# A nanobody against a pyrin domain-containing protein

The starting design is a 125-residue nanobody that sits against a largely helical surface of a pyrin domain-containing protein from Aldrovandia affinis. All structures here are modeled, so every effect on binding is a prediction rather than a measurement.

Target: MPTVRDELVNTLDELVRDEPDDFTWHLSQREMFKQERHIPRGRVHGKSHRDIVDVMVEFYGKRQAVKITLFILGRMNKNQLVQDKGPILHNLLSQEEEPMA

Starting nanobody: QVQLQESGGGLVQAGGSLRLSCAASGRTFSSYNFGWFRQAPGKEREFVATIRRDGGRTYYTDSVKGRFTISRDNAKNTVYLQMNSLKPDDTAVYYCAAWQYRTIDGFLHFEYIYWGQGTQVTVSS

Predicted starting complex, target first:
């Protein structure tokens, strides 16, 4: 069964052409998150999707990494991908963070 | 806040069919996306099918494409999963789920997934 990390990678693997660069650009923007903290571009620029996911999870934790990924995809007009992956990612989160009875 | 109750599970021979129902109560049914997930013995719960609000786009896991159909009836506040050509590998507890997206402070927020209690489907060879 895929982990949250695996499914985040699968989600980013749906991006084509210049979209992966657009994603990492959004990820590194201070204004995007309206906070003091953001991932420096040097940590994600030119990195594999697996490395980008590892950085996001290290920096934000799994739950925030999922939320930020879906947010950025929404800003990139990838709404179908958001709708398809959202419930899948959140189901995986619930099983890794707190098993449901 | 939505409450979900599944029904229609049971024992069926391989190649047979079942129709699962998910009755939804609480807040407005039409504002929710719905889906079916399943958990086989000893495995983690996996995605099966989703349907967007307003009878929108459906999405299926590869192993059920062409065999399962998700639908919704907003007048009856009910979501369905029609399962045809059932295989022993489809044996699982099937869960109905509901969720919404909202825009908060300029970004899309995925709300909590609400889960039903599950209904057992057993497919004998």
């Amino acid at each position: 069964m895929p982990t949250v990390r695996d499914e985040l990678v699968n989600t980013l693997d749906e991006l084509v052409r210049d979209e992966p660069d657009d994603f990492t650009w959004h990820l590194s923007q201070r204004e995007m998150f309206k906070q003091e903290r953001h991932i420096p571009r040097g940590r994600v620029h030119g990195k594999s999707h697996r490395d980008i996911v590892d950085v996001m999870v290290e920096f934000y934790g799994k739950r925030q990494a999922v939320k930020i990924t879906l947010f950025i995809l929404g800003r990139m007009n990838k709404n179908q991908l958001v709708q398809d992956k959202g419930p899948i990612l959140h189901n995986l989160l619930s099983q890794e963070e707190e098993p449901m009875a | 806040q939505v409450q979900l109750q599944e029904s229609g599970g049971g024992l069926v021979q391989a190649g047979g069919s079942l129709r699962l129902s998910c009755a939804a109560s609480g807040r407005t049914f039409s504002s929710y996306n719905f889906g079916w997930f399943r958990q086989a013995p000893g495995k983690e719960r996996e995605f099966v099918a989703t349907i967007r609000r307003d009878g929108g786009r459906t999405y299926y896991t590869d192993s059920v494409k062409g065999r399962f159909t998700i639908s919704r009836d907003n007048a009856k506040n009910t979501v369905y999963l029609q399962m045809n050509s059932l295989k022993p590998d489809d044996t699982a507890v099937y869960y109905c789920a509901a969720w919404q997206y909202r825009t908060i402070d300029g970004f899309l927020h995925f709300e909590y997934i609400y889960w039903g209690q599950g209904t057992q489907v057993t497919v004998s060879s």

Numbering runs sequentially along each chain, without an antibody scheme. The nanobody's CDR2 meets target Q80, Q83 and D84, while CDR3 covers F71, V82, Q83, G86, P87 and H90. Its framework touches target M1, P87, I88, N91, S94 and Q95.

Every mutation is in the nanobody, and the contact partners named belong to the target. Each mutant is built from, and compared with, the best design so far, called the incumbent.

## CDR3 and CDR2 along the target's helices

What does Y101->W do, given that this tyrosine lies against target V82 and Q83 and hydrogen-bonds to the V82 backbone? It is predicted to be helpful, and the mutant becomes the incumbent. W101 gives up the hydrogen bond but extends its packing to G86, so the broader ring probably covers the helix better. Elsewhere, nanobody Y59 gains a hydrogen bond to K85, while the framework loses contacts with P87 and S94.

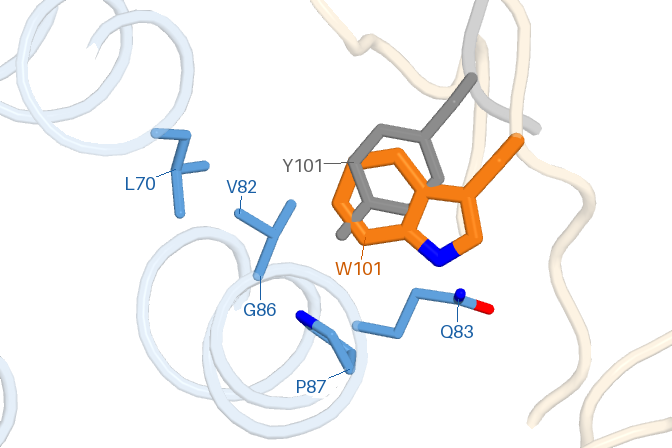
Y101->W beside target V82, Q83 and G86, with the old side chain gray, the new one orange and target residues blue. In every panel, a dashed line is a polar contact in that particular model; the description keeps to bonds found in a majority of the models.

How do R52->Y and Y59->W fare, when R52 packs and hydrogen-bonds with target Q83, and Y59 rests on D84 and I88 while bonding to K85? The mutant underperforms badly in silico. Y52 trades the Q83 hydrogen bond for bonds to D84, and W59 keeps its packing but loses K85. These modest changes do not explain so large a drop.

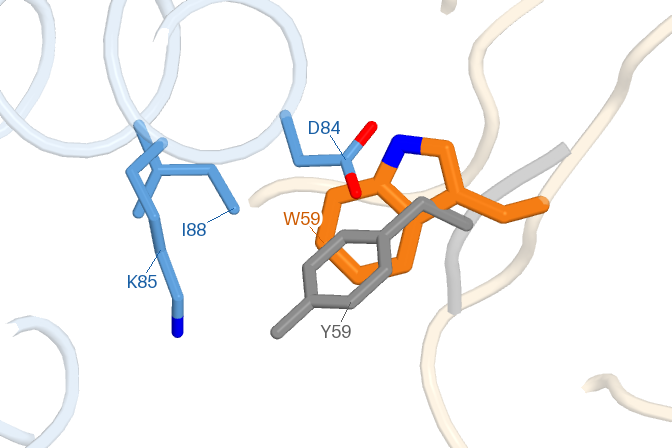
Y59->W beside target D84, K85 and I88.

What about L108->F and F110->W, where L108 touches target V82 and F110 covers G86, P87 and H90? The pair is predicted to be harmful. Both larger residues keep the same partners, so the extra bulk seems to buy nothing, though the contacts leave the loss unexplained.

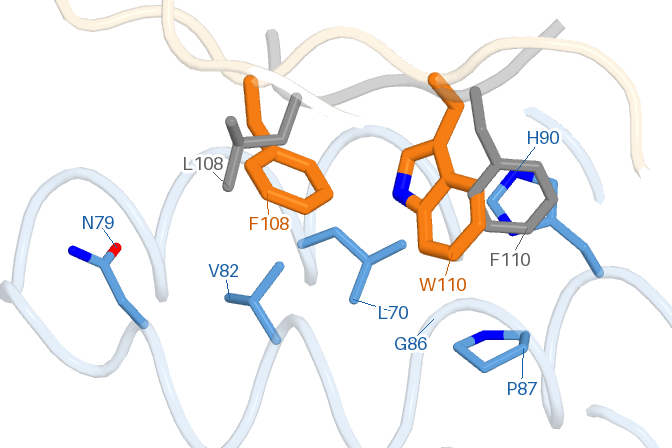
L108->F and F110->W near target V82, G86, P87 and H90.

Suppose R52->F, R57->N and Y59->W come together: what follows? R52 and Y59 hold the contacts just described, and R57 hydrogen-bonds to target Q80 and forms a salt bridge with D84. In silico, the mutant underperforms by a wide margin, and no reliable binding mode emerges. Removing both arginines may cost too much polar contact.

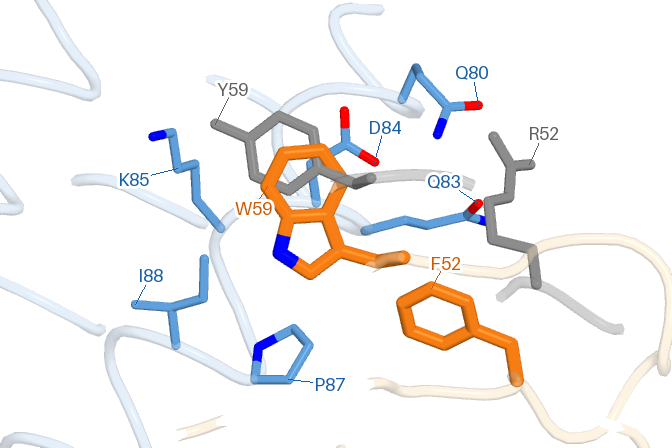
R52->F and Y59->W near target Q83, D84, K85 and I88.

## CDR1 and the CDR3 contact at F71

What happens with N33->G and G106->K, when N33 has no consistent partner and G106 only grazes target F71? The combination is predicted to be very harmful, leaving the nanobody's placement uncertain. Adding or removing glycine can alter a loop's shape, but the contacts offer no explanation.

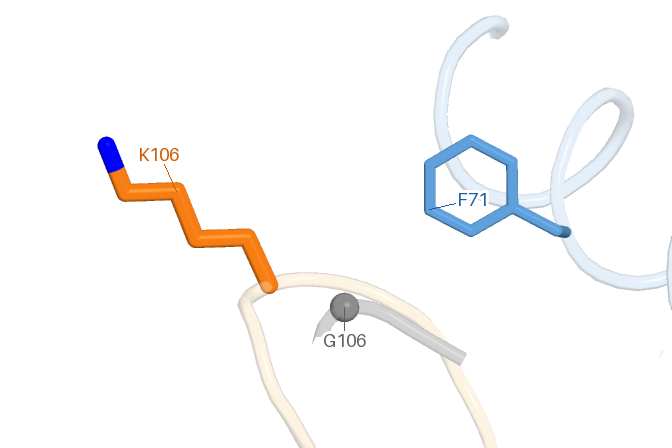
G106->K near target F71, with the mutant laid onto the incumbent's pose.

How does the design respond to G106->N, F107->S and I113->L? G106 grazes target F71, F107 packs against it, and I113 brushes P87, H90 and N91. The set is predicted to be harmless but no improvement, so the incumbent stays. N106 finds no regular partner, S107 touches F71 and bonds to its backbone, and L113 meets P87 and N91. An aromatic ring at 107 appears dispensable.

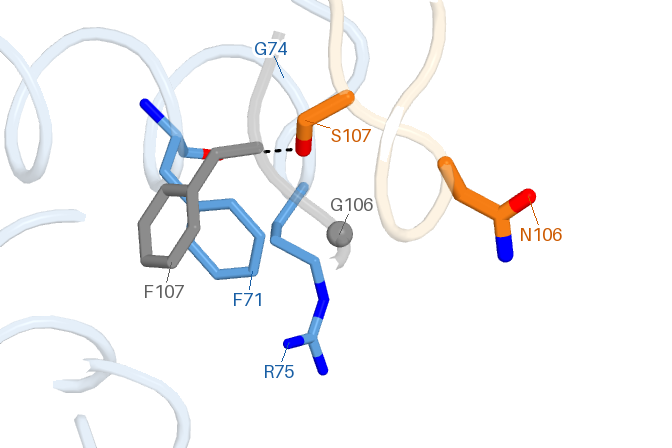
G106->N and F107->S near target F71, G74 and R75, with the incumbent laid onto the mutant's pose.

What if R52->F, R57->L and F107->W replace the residues facing target Q83, the Q80 and D84 pair, and F71, respectively? This mutant heavily underperforms in silico and has no dependable pose. Neither phenylalanine nor leucine can supply the arginines' hydrogen bonds, a plausible cause, though W107 may contribute.

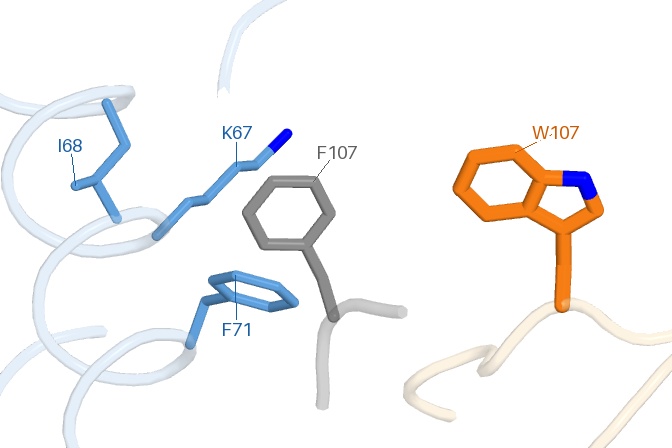
F107->W near target K67, I68 and F71, with the mutant laid onto the incumbent's pose.

## The surface from Q80 to H90

What does R57->E do alone, reversing the charge of the residue that pairs with target D84 and bonds to Q80? It is predicted to be harmful. E57 only skims Q80, the salt bridge disappears, and nanobody R52 loses its hydrogen bond to Q83. A carboxylate probably sits poorly beside the acidic D84.

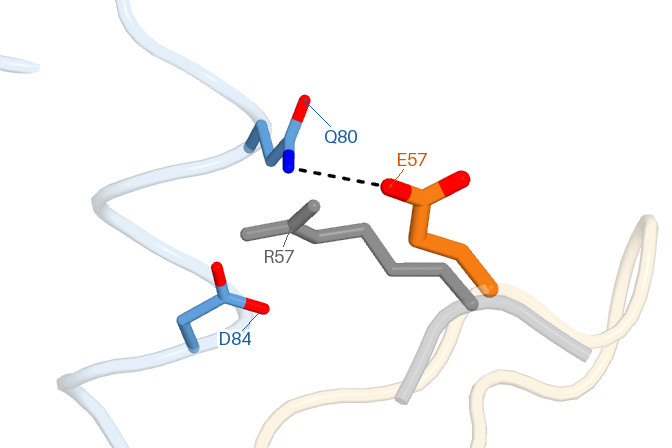
R57->E beside target Q80 and D84.

Where do F107->I and F110->D lead, replacing the rings on target F71 and on G86, P87 and H90? The mutant underperforms in silico. I107 hardly reaches F71, D110 has no lasting contact, and nanobody W101 shifts from V82 and Q83 to H90. A short, charged side chain seems a poor cover for the glycine and proline surface.

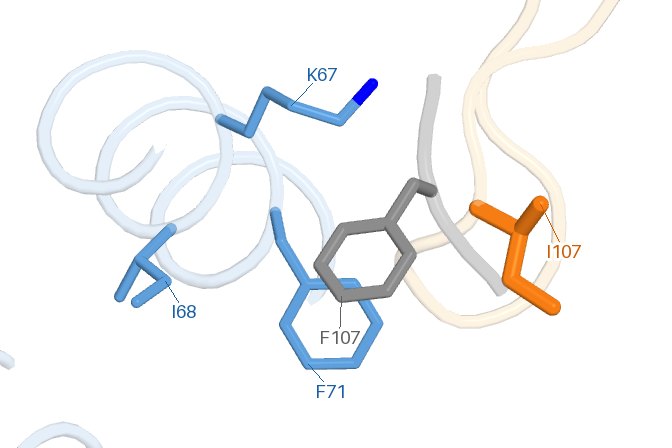
F107->I near target K67, I68 and F71.

What comes of R52->L, R57->S and F110->Y? The arginines engage target Q80, Q83 and D84, and F110 lies over G86, P87 and H90. Together the mutations are predicted to be severely harmful, with no trustworthy arrangement of the complex. Losing both arginines is again a suspect, so the tyrosine cannot be judged separately.

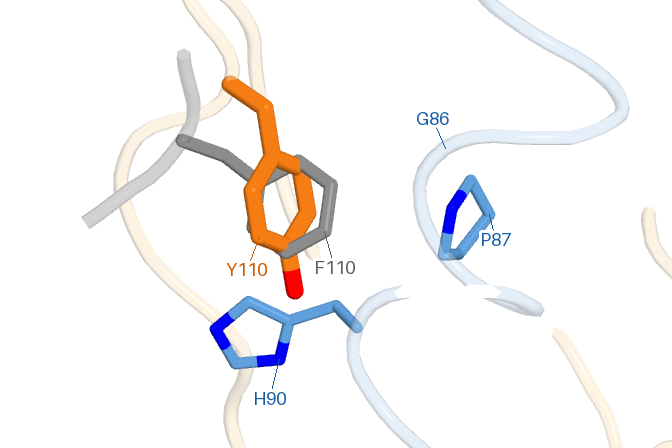
F110->Y near target G86, P87 and H90, with the mutant laid onto the incumbent's pose.

How about R57->D, Y59->A and F110->L, which alter the partners of target Q80 and D84, of D84, K85 and I88, and of G86, P87 and H90? In silico, this mutant underperforms. D57 barely reaches Q80, A59 loses steady contact, and L110 keeps P87 and H90 but not G86. Thinner packing and an acid near D84 could both matter.

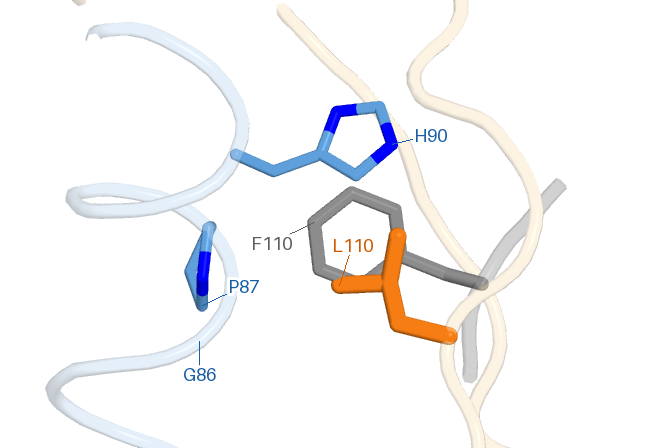
F110->L beside target G86, P87 and H90.

What is the effect of Y59->T with W99->F, given that Y59 meets target D84, K85 and I88, and W99 rests on P87? The pair is predicted to be strongly harmful. T59 just brushes D84 and F99 still meets P87, while nanobody R52 gains a salt bridge to D84. Shrinking both residues may leave this surface underfilled, but their shares cannot be separated.

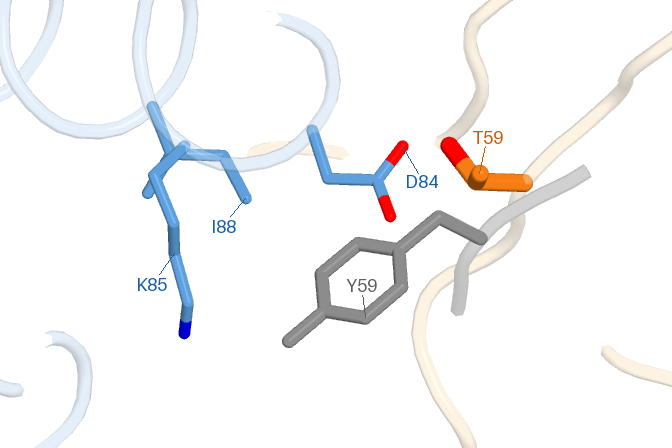
Y59->T beside target D84, K85 and I88.

## CDR3 over V82, F71 and P87

What do R53->W, W101->Y and F107->Y produce? R53 has no regular partner, W101 spans target V82, Q83 and G86, and F107 touches F71. The mutant underperforms the incumbent in silico. W53 remains unengaged and Y107 keeps F71, while Y101 regains the V82 backbone bond but packs only against Q83. This fits the earlier preference for tryptophan's wider coverage.

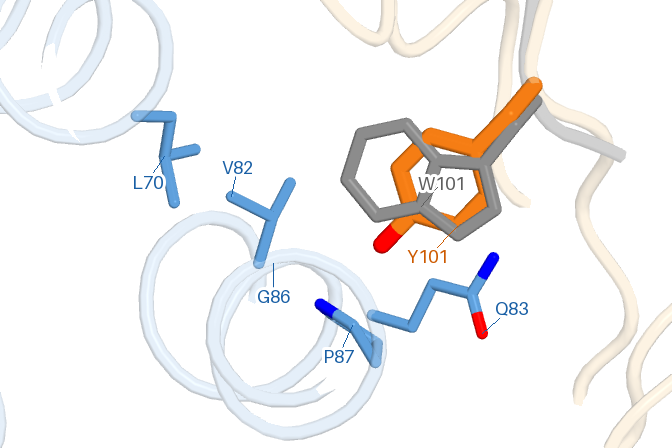
W101->Y near target V82, Q83 and G86.

And what of R52->D, W101->Q and F107->V, at the contacts with target Q83, with V82, Q83 and G86, and with F71? These are predicted to be harmful together. V107 still packs against F71, but D52 and Q101 only graze their partners. Reduced coverage around Q83 is a likely cost.

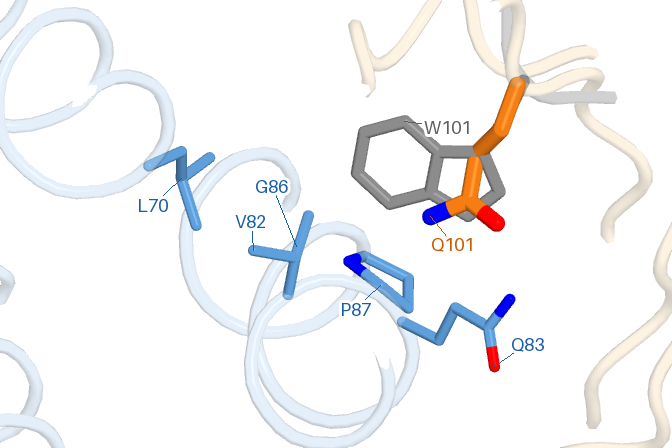
W101->Q near target V82, Q83 and G86.

How do Y59->G, F110->T and I113->P play out? Y59 meets target D84, K85 and I88, F110 covers G86, P87 and H90, and I113 lightly touches P87, H90 and N91. The mutant underperforms drastically in silico, and its docking is unresolved. It sheds aromatic surface on either side of P87, and glycine and proline may also disturb the backbone.

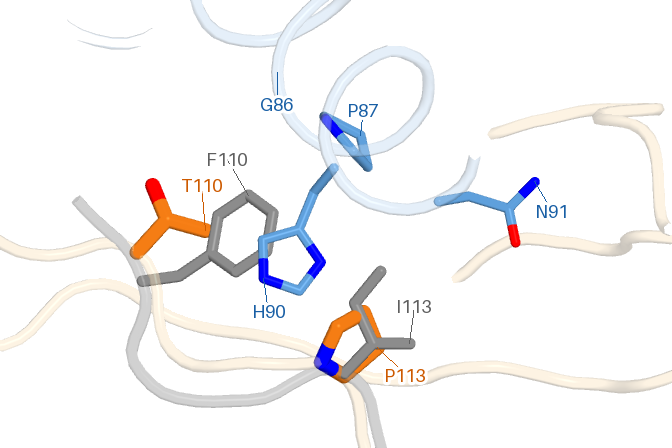
F110->T and I113->P near target G86, P87, H90 and N91, with the mutant laid onto the incumbent's pose.

What results when R52->I, F107->R and F110->R change the residues on target Q83, on F71, and on G86, P87 and H90? The trio is predicted to be highly harmful, and no convincing pose appears. It plausibly mismatches the surface, putting charges where rings packed and a hydrocarbon where a hydrogen bond formed.

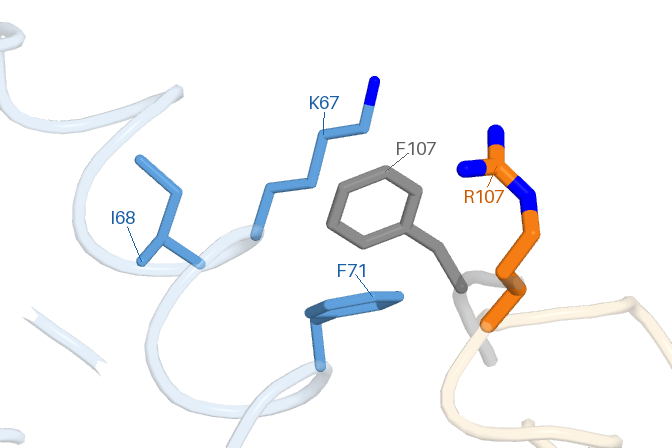
F107->R near target K67, I68 and F71, with the mutant laid onto the incumbent's pose.

## Around D84 and H90

What do R52->H and I113->M bring, when R52 bonds to target Q83 and I113 only brushes P87, H90 and N91? The mutant outperforms in silico and becomes the incumbent. H52 packs against Q83 and hydrogen-bonds to D84, while M113 settles against P87 and H90. Flexible methionine may reach farther than isoleucine, and histidine may offer a compact fit. Y52 also bonded to D84 in a poor mutant, so that bond alone is no guarantee.

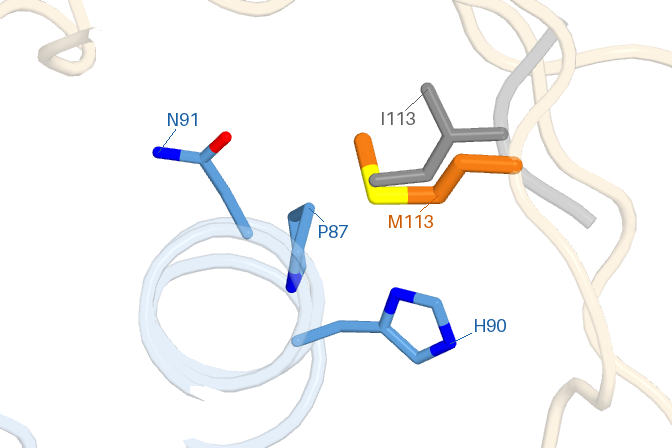
I113->M beside target P87, H90 and N91.

How does this incumbent take T50->P, Y59->P and M113->L? T50 grazes target P87, Y59 rests on D84 and I88, and M113 meets P87 and H90. The set is predicted to be very harmful, and the complex cannot be modeled with confidence. Prolines may distort the strands around CDR2. Leucine at 113 was tolerated in an earlier combination, making it a weaker suspect.

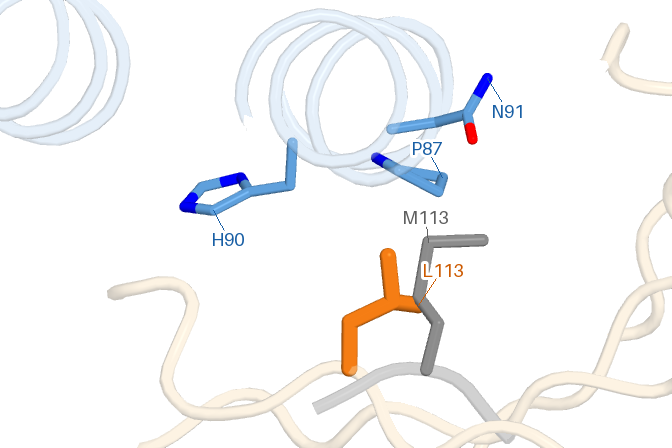
M113->L near target P87, H90 and N91, with the mutant laid onto the incumbent's pose.

What about T50->Q, Y59->T and F107->L, where T50 grazes target P87, Y59 lies on D84 and I88, and F107 touches F71? This mutant outperforms in silico and takes over as incumbent. Q50 hydrogen-bonds to the D84 backbone, T59 only skims D84, and L107 moves to G74 and R75. The new contacts may offset the lost tyrosine packing, though no mutation can be credited alone. T59 also appeared in a poor mutant, so its neighbors probably matter.

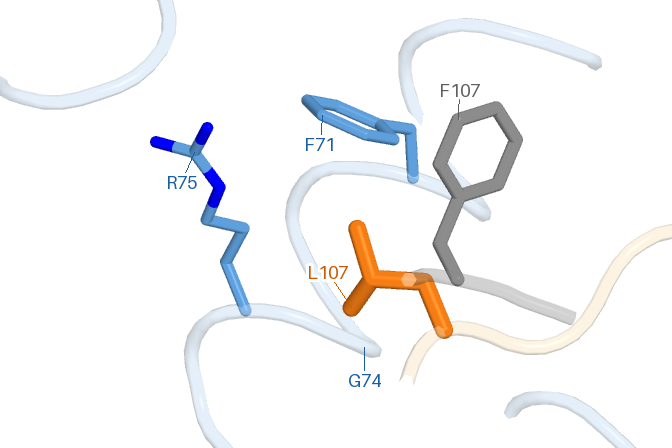
F107->L near target F71, G74 and R75.

## The whole interface

That mutant is the best overall, carrying T50->Q, R52->H, Y59->T, Y101->W, F107->L and I113->M. It far outperforms the starting design in silico, with a confidently modeled interface.

Final nanobody: QVQLQESGGGLVQAGGSLRLSCAASGRTFSSYNFGWFRQAPGKEREFVAQIHRDGGRTTYTDSVKGRFTISRDNAKNTVYLQMNSLKPDDTAVYYCAAWQWRTIDGLLHFEYMYWGQGTQVTVSS

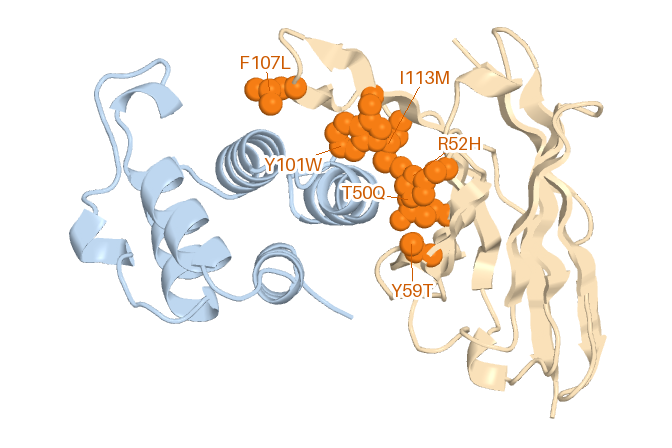
The final complex, with the target pale blue, the nanobody pale orange and side chains that differ from the start as orange spheres.

The predictions favor a binder that covers the target's V82 to H90 stretch with large, mostly nonpolar side chains. Nanobody W101 spans V82, Q83 and G86, and is the only improvement isolated by a single mutation. F110, W99 and M113 gather around P87, while L108 meets N79, V82 and Q83. Every mutant replacing F110 or W99 does worse, though always with other changes present. Position 107 appears more tolerant, with leucine against G74 and R75 in the best design.

Around target D84, the models favor positive charge and hydrogen-bond donors: R57 for the salt bridge, H52 for the D84 side chain and Q50 for its backbone. In that setting, a small threonine suffices at 59. Framework F37, R45 and F47 add contacts with P87, I88, N91 and Q95, but are never varied.

The predictions disfavor an acid at 57 and, less directly, losing the polar side chains at 52 and 57 together, small or charged residues at 110, and prolines at 50, 59 or 113.